Editing a minibinder against a positive regulator of CheA protein activity

The target is a positive regulator of CheA protein activity from Myxococcota, or possibly one domain of it: MSVLHVLFRVGDAEYAIAADEVLQMESYDGATPVPNAAAHVAGIVQVRGRVVPVVDLRVRFNAPVRERTIDTRVVVAQRGERAVALLVDAAREVARLAPEQLKPPPPMVAAQSAGFVRAIAQVAGRMVMLIDLDRVVGEERLDGE

The starting binder has 71 residues: SREARRAAAMKKGRELLAQAKEVAEKMKGKDKDKYKKEKEALLKEAEKVALDFPEGEFQEILKELQKVANQ

Co-folded model of the target and the binder:
Amino acid sequence: MSVLHVLFRVGDAEYAIAADEVLQMESYDGATPVPNAAAHVAGIVQVRGRVVPVVDLRVRFNAPVRERTIDTRVVVAQRGERAVALLVDAAREVARLAPEQLKPPPPMVAAQSAGFVRAIAQVAGRMVMLIDLDRVVGEERLDGE
Amino acid sequence: SREARRAAAMKKGRELLAQAKEVAEKMKGKDKDKYKKEKEALLKEAEKVALDFPEGEFQEILKELQKVANQ
């Protein structure tokens, strides 16, 4: 049975997150900086009246950090009680992926991703890397809390 | 405005969902393969539009789209 995923781009690579982990999408108009935040935390934004940290996936994944464009998005994700805004270069597609389409990441991808990628899939001839949201967000506090 | 774009997306997405449900009913009769392709095209378009749905509505529409996809 296929599961819906939101596809997004970070640098020159495509990634996926299960849609049931996603609350909504937002255009990105910048974040309010937070003192002493980790390098990959761009700051905070307000989403529907709550303050949500922004994790810059370009920084988290060691991809080029480019100026924002009209395509720049935040993917507001939920894991348990935490909400986080994932800053990405574009997010314009949804794909249905069956479990058998998900393959383990090759050793080079696993090593280079530091555990951020839990599977890969082919979508319309393109390789897409499924992220592990818990690993990407990490256990440490995002905004110095 | 963001509110206007989200409202337009919700209207369009719900129209596409309703159309997909009607097509899914037609799949119970003759020409099942033809209607399956029509259903899939409508669902794909609705999924793209759903990316502009606000919180709460996004999860709800995706659940409905998945249900129709599995029919």
């Amino acid at each position: 049975m296929s599961v819906l995923h939101v596809l997004f781009r970070v640098g020159d690579a495509e990634y996926a997150i299960a849609a049931d982990e996603v609350l909504q999408m937002e255009s990105y108009d910048g974040a309010t900086p937070v003192p002493n935040a980790a390098a990959h935390v761009a700051g905070i934004v307000q989403v529907r009246g709550r303050v949500v940290p922004v994790v810059d996936l370009r920084v988290r994944f060691n991809a080029p950090v480019r100026e924002r464009t009209i395509d720049t998005r935040v993917v507001v994700a939920q894991r348990g009680e935490r909400a986080v805004a994932l800053l990405v270069d574009a997010a314009r597609e949804v794909a249905r992926l069956a479990p058998e389409q998900l393959k383990p990441p090759p050793p080079m991808v696993a090593a280079q991703s530091a555990g951020f990628v839990r599977a890969i899939a082919q979508v319309a001839g393109r390789m897409v890397m499924l992220i592990d949201l818990d690993r990407v967000v990490g256990e440490e506090r995002l905004d110095g809390e | 405005s963001r509110e206007a774009r989200r409202a337009a997306a919700m209207k369009k997405g719900r129209e596409l969902l309703a159309q997909a449900k009607e097509v899914a009913e037609k799949m119970k009769g003759k020409d099942k393969d033809k209607y399956k392709k029509e259903k899939e095209a409508l669902l794909k378009e609705a999924e793209k539009v759903a990316l502009d749905f606000p919180e709460g509505e996004f999860q709800e529409i995706l659940k409905e789209l998945q249900k129709v996809a599995n029919q």

The site lies mostly on the target's strands, where nonpolar L4, V6, M25 and V94 sit alongside acidic E26 and basic R48, R50 and R96. The binder meets it with three helices and a loop. All structures and outcomes here are computed predictions, not measurements. Each round edits the parent, meaning the best binder so far.

1. Is E55A deleterious to binding? This loop glutamate lies against target L23, Q24 and R48, makes backbone hydrogen bonds to Q24 and R48, and forms a salt bridge with R50. Yes, the edit is predicted to be deleterious. Alanine still touches target Q24 and R48, but loses the hydrogen bonds and cannot pair with R50. New contacts from binder F58 and Q66 apparently fail to compensate.

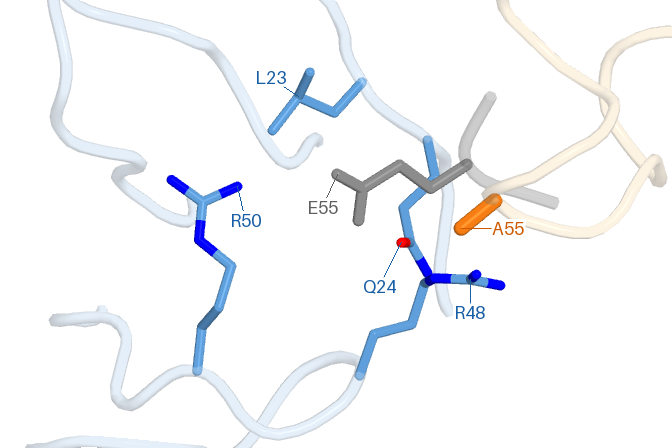
E55A beside target L23, Q24, R48 and R50, with the old side chain gray, the new one orange and target residues blue. These views use one predicted model apiece and draw its polar contacts as dashes; the text goes by what most predictions agree on, which may be fewer bonds.

2. Do E47Y and F53Y together strengthen or weaken binding? In helix 2, E47 rests on target L4 and V94 and pairs with R96, while the binder's loop residue F53 grazes target Q24. Predicted binding stays about the same, and the parent is kept. Y47 trades the salt bridge for packing against target R96, Y53 remains peripheral, and binder N70 gains a hydrogen bond to R96. These changes may offset each other.

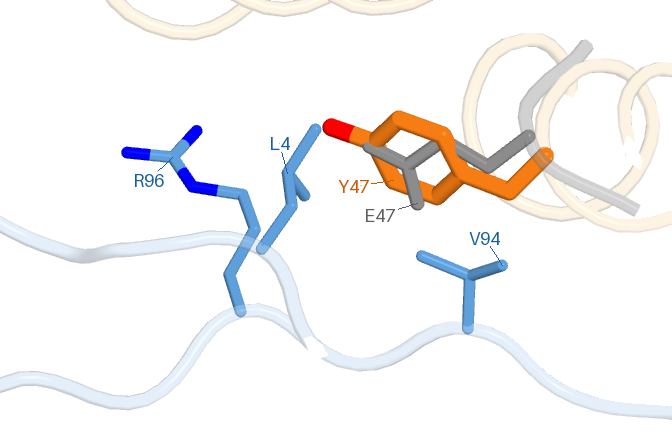
E47Y with target L4, V94 and R96.

3. Is R6A better, worse or the same as the parent? In helix 1, R6 hydrogen-bonds to the backbone of target M25 and forms a salt bridge with E26. The prediction is worse. Alanine makes no lasting contact, probably because it is too short to reach this strand and has no polar group to offer.

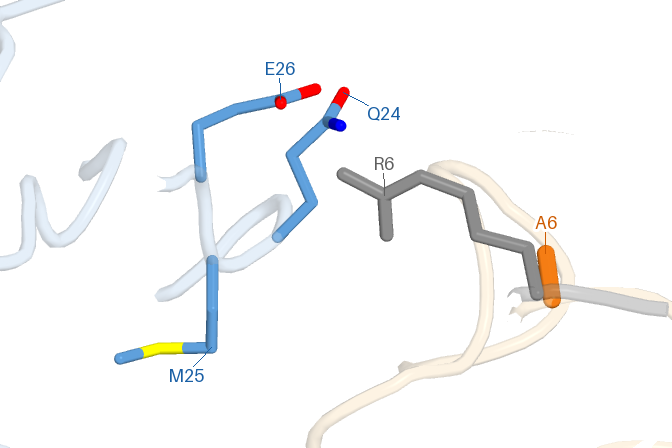
R6A with target Q24, M25 and E26.

4. Is combining R2F, E47I and Q59Y deleterious? Binder R2 pairs with target E26, binder E47 meets target L4, V94 and R96, and Q59 in helix 3 hydrogen-bonds to the target backbone at A19 and V22. Yes, it is predicted to be severely deleterious, and the binder cannot be reliably placed. Losing those polar interactions is a plausible cause, though no edit can be singled out.

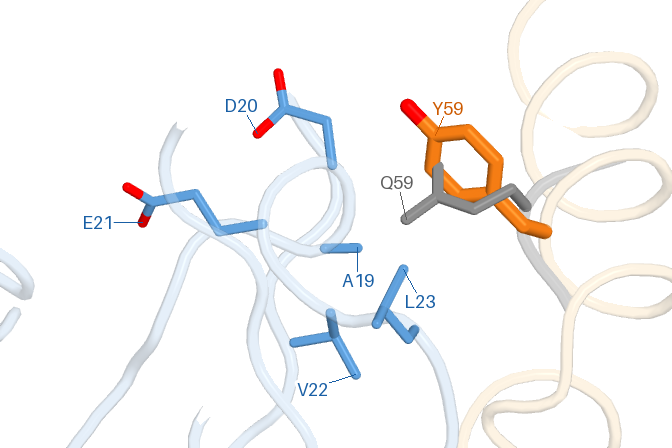
Q59Y, overlaid on the parent's pose, with target A19, D20, E21, V22 and L23.

5. Do L51F and F58R strengthen or weaken binding? L51 in helix 2 nestles among target V6, M25, R92, E93 and V94, and F58 in helix 3 touches target V22. The pair is predicted to weaken binding greatly, leaving the bound arrangement uncertain. Phenylalanine may crowd the leucine's space, arginine may bring charge onto a nonpolar surface, or both.

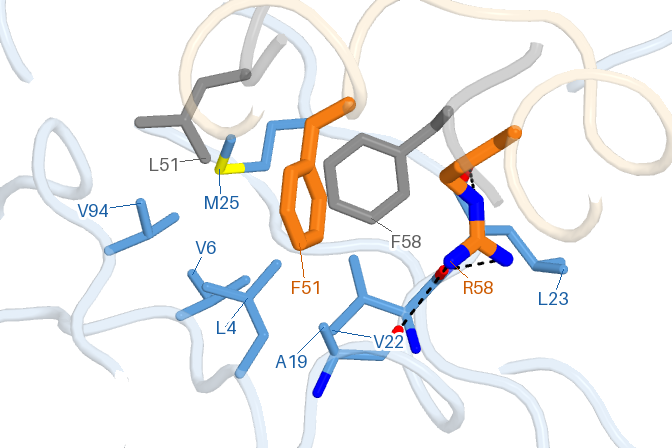
L51F and F58R with target L4, V6, A19, V22, L23, M25 and V94.

6. Is E40D better, worse or the same? E40 in helix 2 only brushes target R96. Predicted binding is about the same, so the parent stays. The shorter aspartate has no persistent contact, and there seems to be little to lose here in this parent.

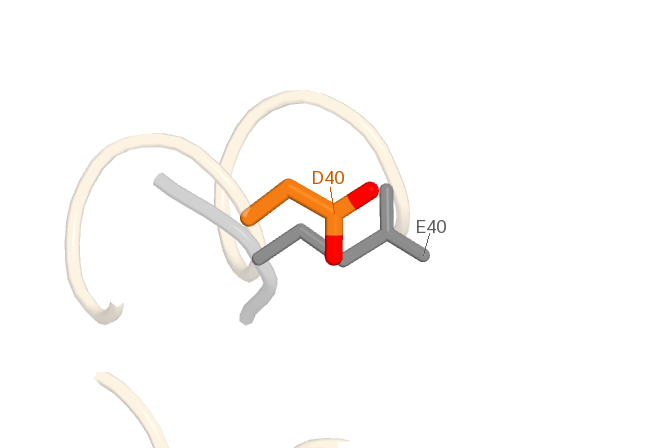
E40D, with no target residue near enough to draw.

7. Does Q59N harm binding? The binder's glutamine hydrogen-bonds to the backbone of target A19 and V22. Yes, the predicted harm is large. Asparagine keeps the bond to V22 but loses the one to A19. It has the same amide on a chain one carbon shorter, which suggests that reach matters here.

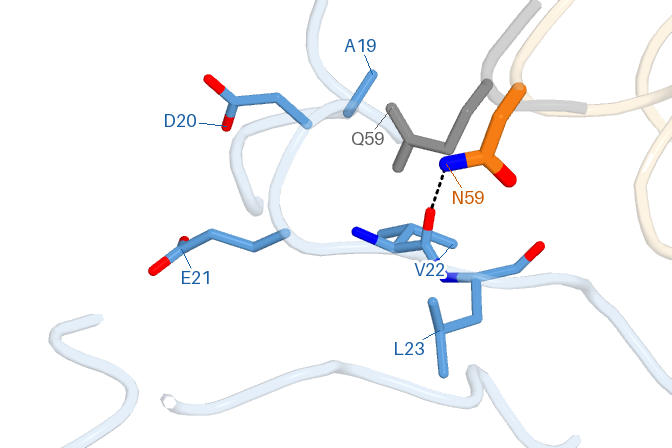
Q59N with target A19, D20, E21, V22 and L23.

8. Does Q66S strengthen or weaken binding? Q66 in helix 3 hydrogen-bonds to the backbone of target S2. The edit is predicted to strengthen binding and is carried forward. Serine gives up that bond and only skims target L4 and R96, so the contacts do not explain the gain.

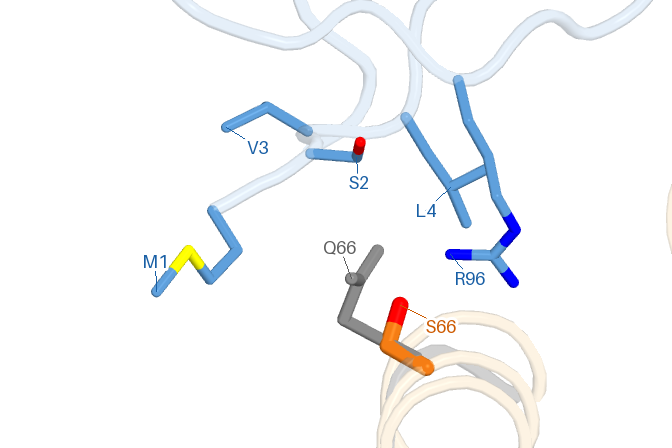
Q66S with target M1, S2, V3, L4 and R96.

9. Is E55R better, worse or the same as the new parent? Binder E55 contacts target L23, Q24 and R48 and pairs with R50. The prediction is far worse, with no dependable placement of the binder. Reversing the charge beside target R48 and R50 probably turns attraction into repulsion.

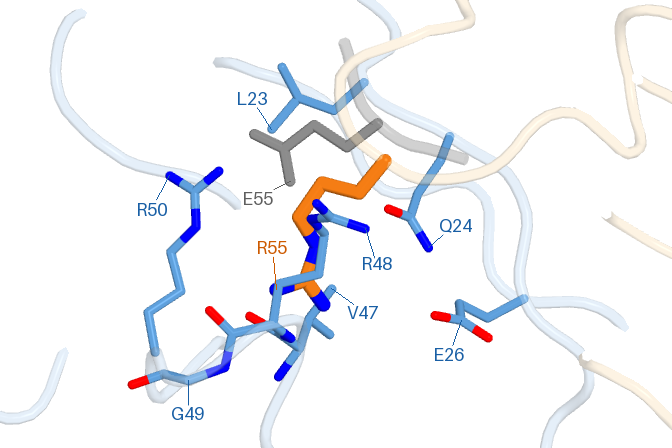
E55R, overlaid on the parent's pose, with target residues including L23, Q24, R48 and R50.

10. Are R6Y and V23A deleterious together? Binder R6 engages target E26 and the M25 backbone, while V23, also in helix 1, has no regular target contact. No, they are predicted to be advantageous, and both join the parent. Y6 hydrogen-bonds to target Q24 and E26 and leans on R48, while A23 stays off the interface. Binder E3, R5 and D52 gain salt bridges to target R48, E26 and R73 respectively, though binder R2 loses a hydrogen bond to target S27. Tyrosine's ring and hydroxyl may suit this polar patch, but its effect is not separated from that of V23A.

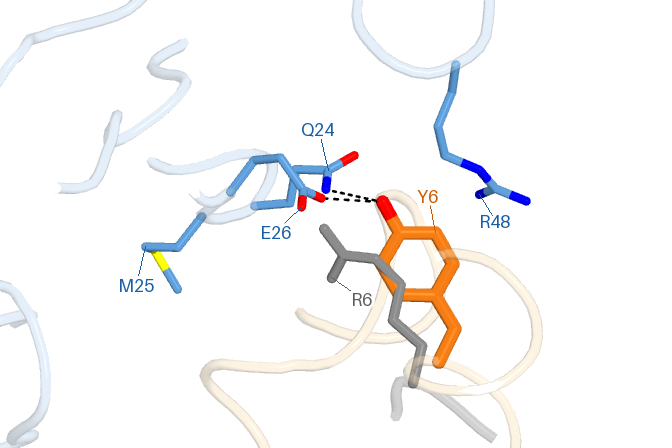
R6Y with target Q24, M25, E26 and R48.

11. Do V49A, I61Y and S66M strengthen or weaken binding? V49 in helix 2 and I61 in helix 3 hold no target contact, while S66 now hydrogen-bonds to target R96. They are predicted to strengthen it, and all are kept. M66 packs against target L4 and R96, while A49 and Y61 remain out of contact. Binder R2 gains bonds to target D29 and the S27 backbone, binder E40 pairs with target R96, and binder L51 leaves target V6. Methionine's flexible, nonpolar chain may help, though the other edits could contribute by adjusting the helices.

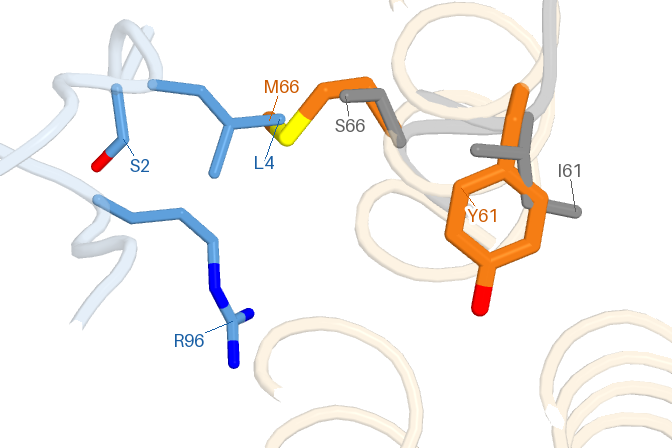
S66M and I61Y with target S2, L4 and R96.

12. Is the E47R, P54E and Q59Y variant better, worse or the same? Binder E47 meets target L4, V94 and R96, and the loop's P54 rests on target R48. Binder Q59 now bonds to the target backbone at A19, D20 and V22. The prediction is far worse, and no convincing complex emerges. Repulsion from target R96, a looser loop and the lost amide are all possible causes.

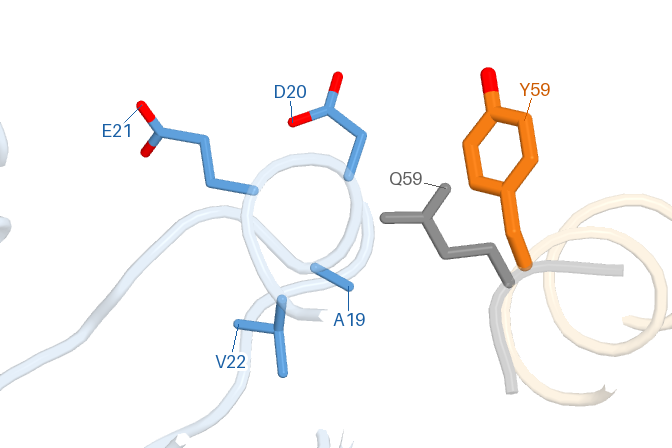
Q59Y, overlaid on the parent's pose, with target A19, D20, E21 and V22.

13. Do R2L, E55L and Q59E harm binding? Binder R2 engages target E26, S27 and D29, binder E55 meets target L23, Q24, R48 and R50, and binder Q59 holds the target backbone around D20. Yes, predicted binding falls sharply, and the binder's position is unresolved. The leucines cannot form salt bridges, and glutamate cannot donate hydrogen bonds as glutamine does, so any of the edits could contribute.

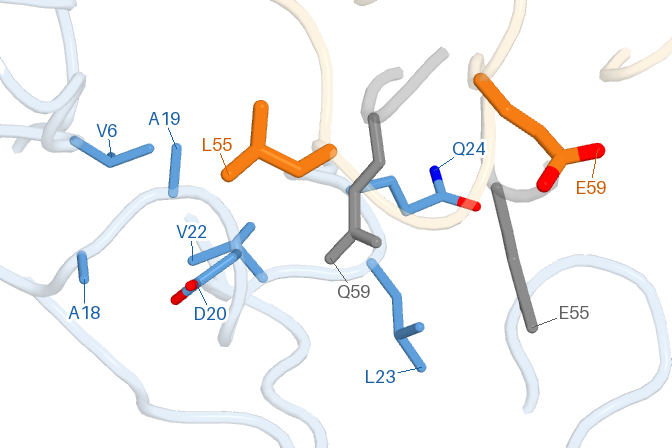
E55L and Q59E, overlaid on the parent's pose, with target residues including A19, D20, V22, L23 and Q24.

14. Do E3K and E47K strengthen or weaken binding? E3 in helix 1 pairs with target R48, while binder E47 pairs with target R96 and touches L4 and V94. They are predicted to weaken it greatly. K3 loses contact, K47 retains only target V94, and the bridge from binder E40 to target R96 is among further losses. Both edits put positive charge near target arginines, a likely shared problem.

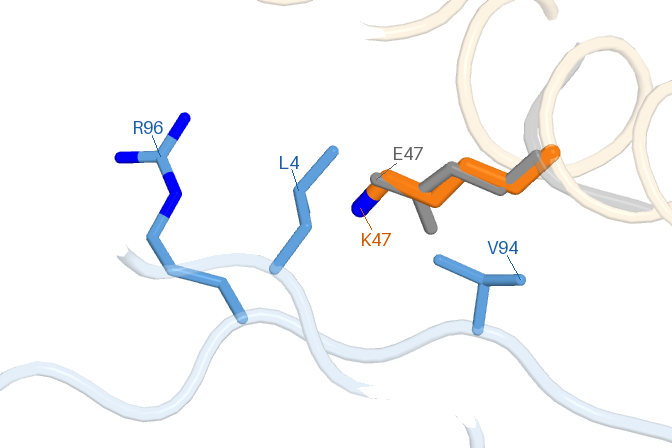
E47K with target L4, V94 and R96.

15. Is E55K better, worse or the same? The loop glutamate touches target L23, makes backbone hydrogen bonds to Q24 and R48, and pairs with R50. Predicted binding is far worse, with no trustworthy bound arrangement. As with arginine, a positive charge here seems to cost more than simply removing the acid with alanine.

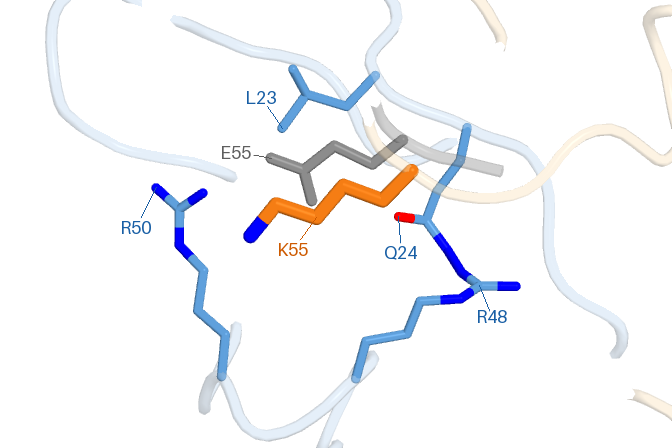
E55K with target L23, Q24, R48 and R50.

16. Are L62I and M66K deleterious? Both helix 3 residues lie against target L4, and M66 also meets target R96. Yes, the predicted loss is large. I62 keeps target L4 and adds A19, but K66 holds no contact, and binder R2, E55 and Q59 lose hydrogen bonds. Lysine may be repelled by target R96, or isoleucine's branching near the backbone may shift the helix.

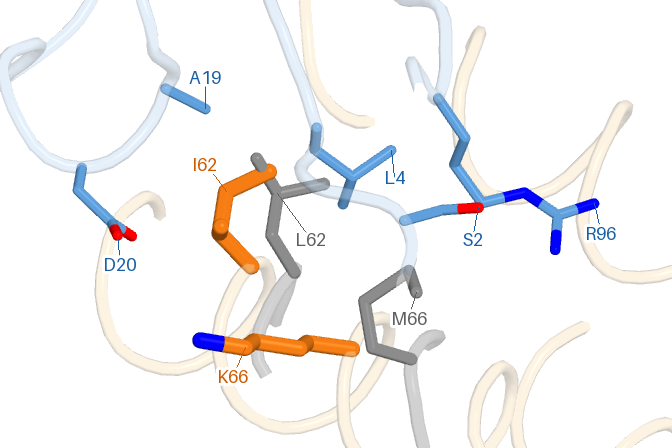
L62I and M66K with target S2, L4, A19, D20 and R96.

17. Do E3V, E47V and F58L strengthen or weaken binding? The glutamates pair with target R48 and R96 respectively, and binder F58 now covers target A19, V22, L23 and M25. The edits are predicted to weaken binding greatly, and the binder finds no clear position. Lost salt bridges, a smaller nonpolar side chain at 58, or both may be responsible.

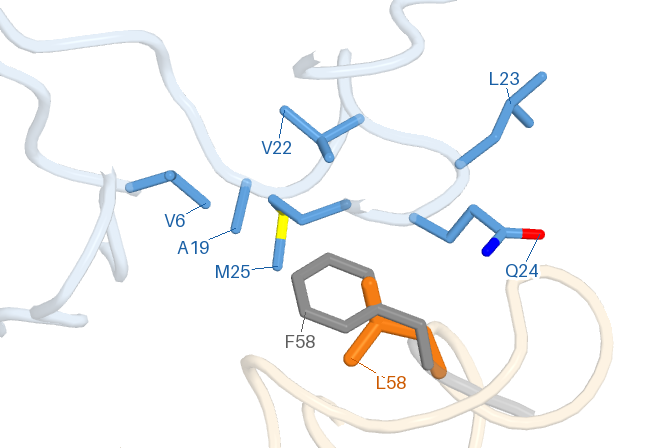
F58L, overlaid on the parent's pose, with target V6, A19, V22, L23, Q24 and M25.

18. Is E38K better, worse or the same? E38 in helix 2 has no sustained contact with the target. Predicted binding is about the same, and the parent is retained. Lysine also stays clear, although binder E47 loses its packing against target L4. This charge reversal is probably tolerated because it lies outside the interface.

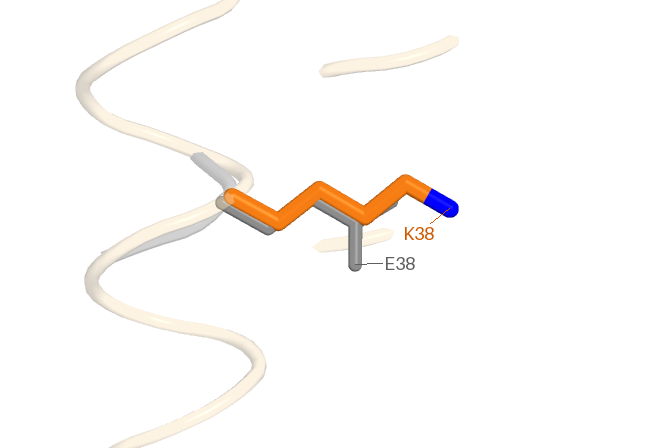
E38K, with no target residue near enough to draw.

The best design comes from round 11. It carries R6Y, V23A, V49A, I61Y and Q66M (by way of serine), and is predicted to bind far better than the start, with a confidently modelled interface: SREARYAAAMKKGRELLAQAKEAAEKMKGKDKDKYKKEKEALLKEAEKAALDFPEGEFQEYLKELMKVANQ

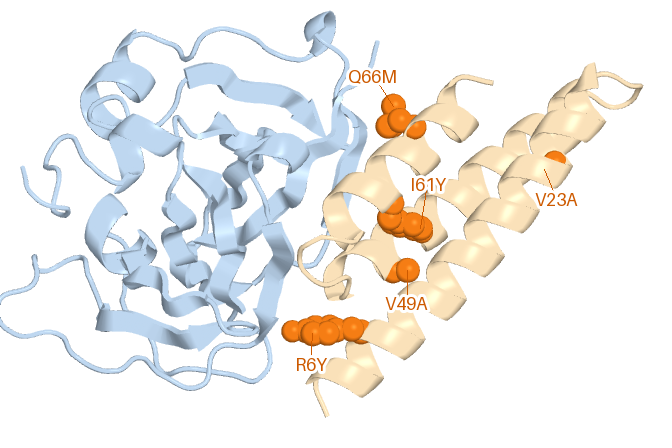
The whole final complex, with the target pale blue, the binder pale orange and side chains that differ from the start as orange spheres.

What does this target want from a binder? The predictions favor a nonpolar core bordered by matched charges and hydrogen bonds. Binder L51 and F58 cover the surface around target M25, while binder L62 and M66 cover target L4. Binder E3, E55 and D52 offer acids to target R48, R50 and R73 respectively, and binder E40 and E47 face target R96, though a variant with tyrosine at 47 is tolerated. Binder R2 and R5 supply positive charge near target E26.

Single edits give the clearest support to glutamate at binder position 55, the full length of glutamine at 59, and a side chain at 6 that can reach and hydrogen-bond, as arginine and tyrosine do. The predictions disfavor positive charge at 55 and a shorter amide at 59. On the less direct evidence of combined edits, they also disfavor positive charge at 3, 47, 58 and 66, and extra bulk at 51.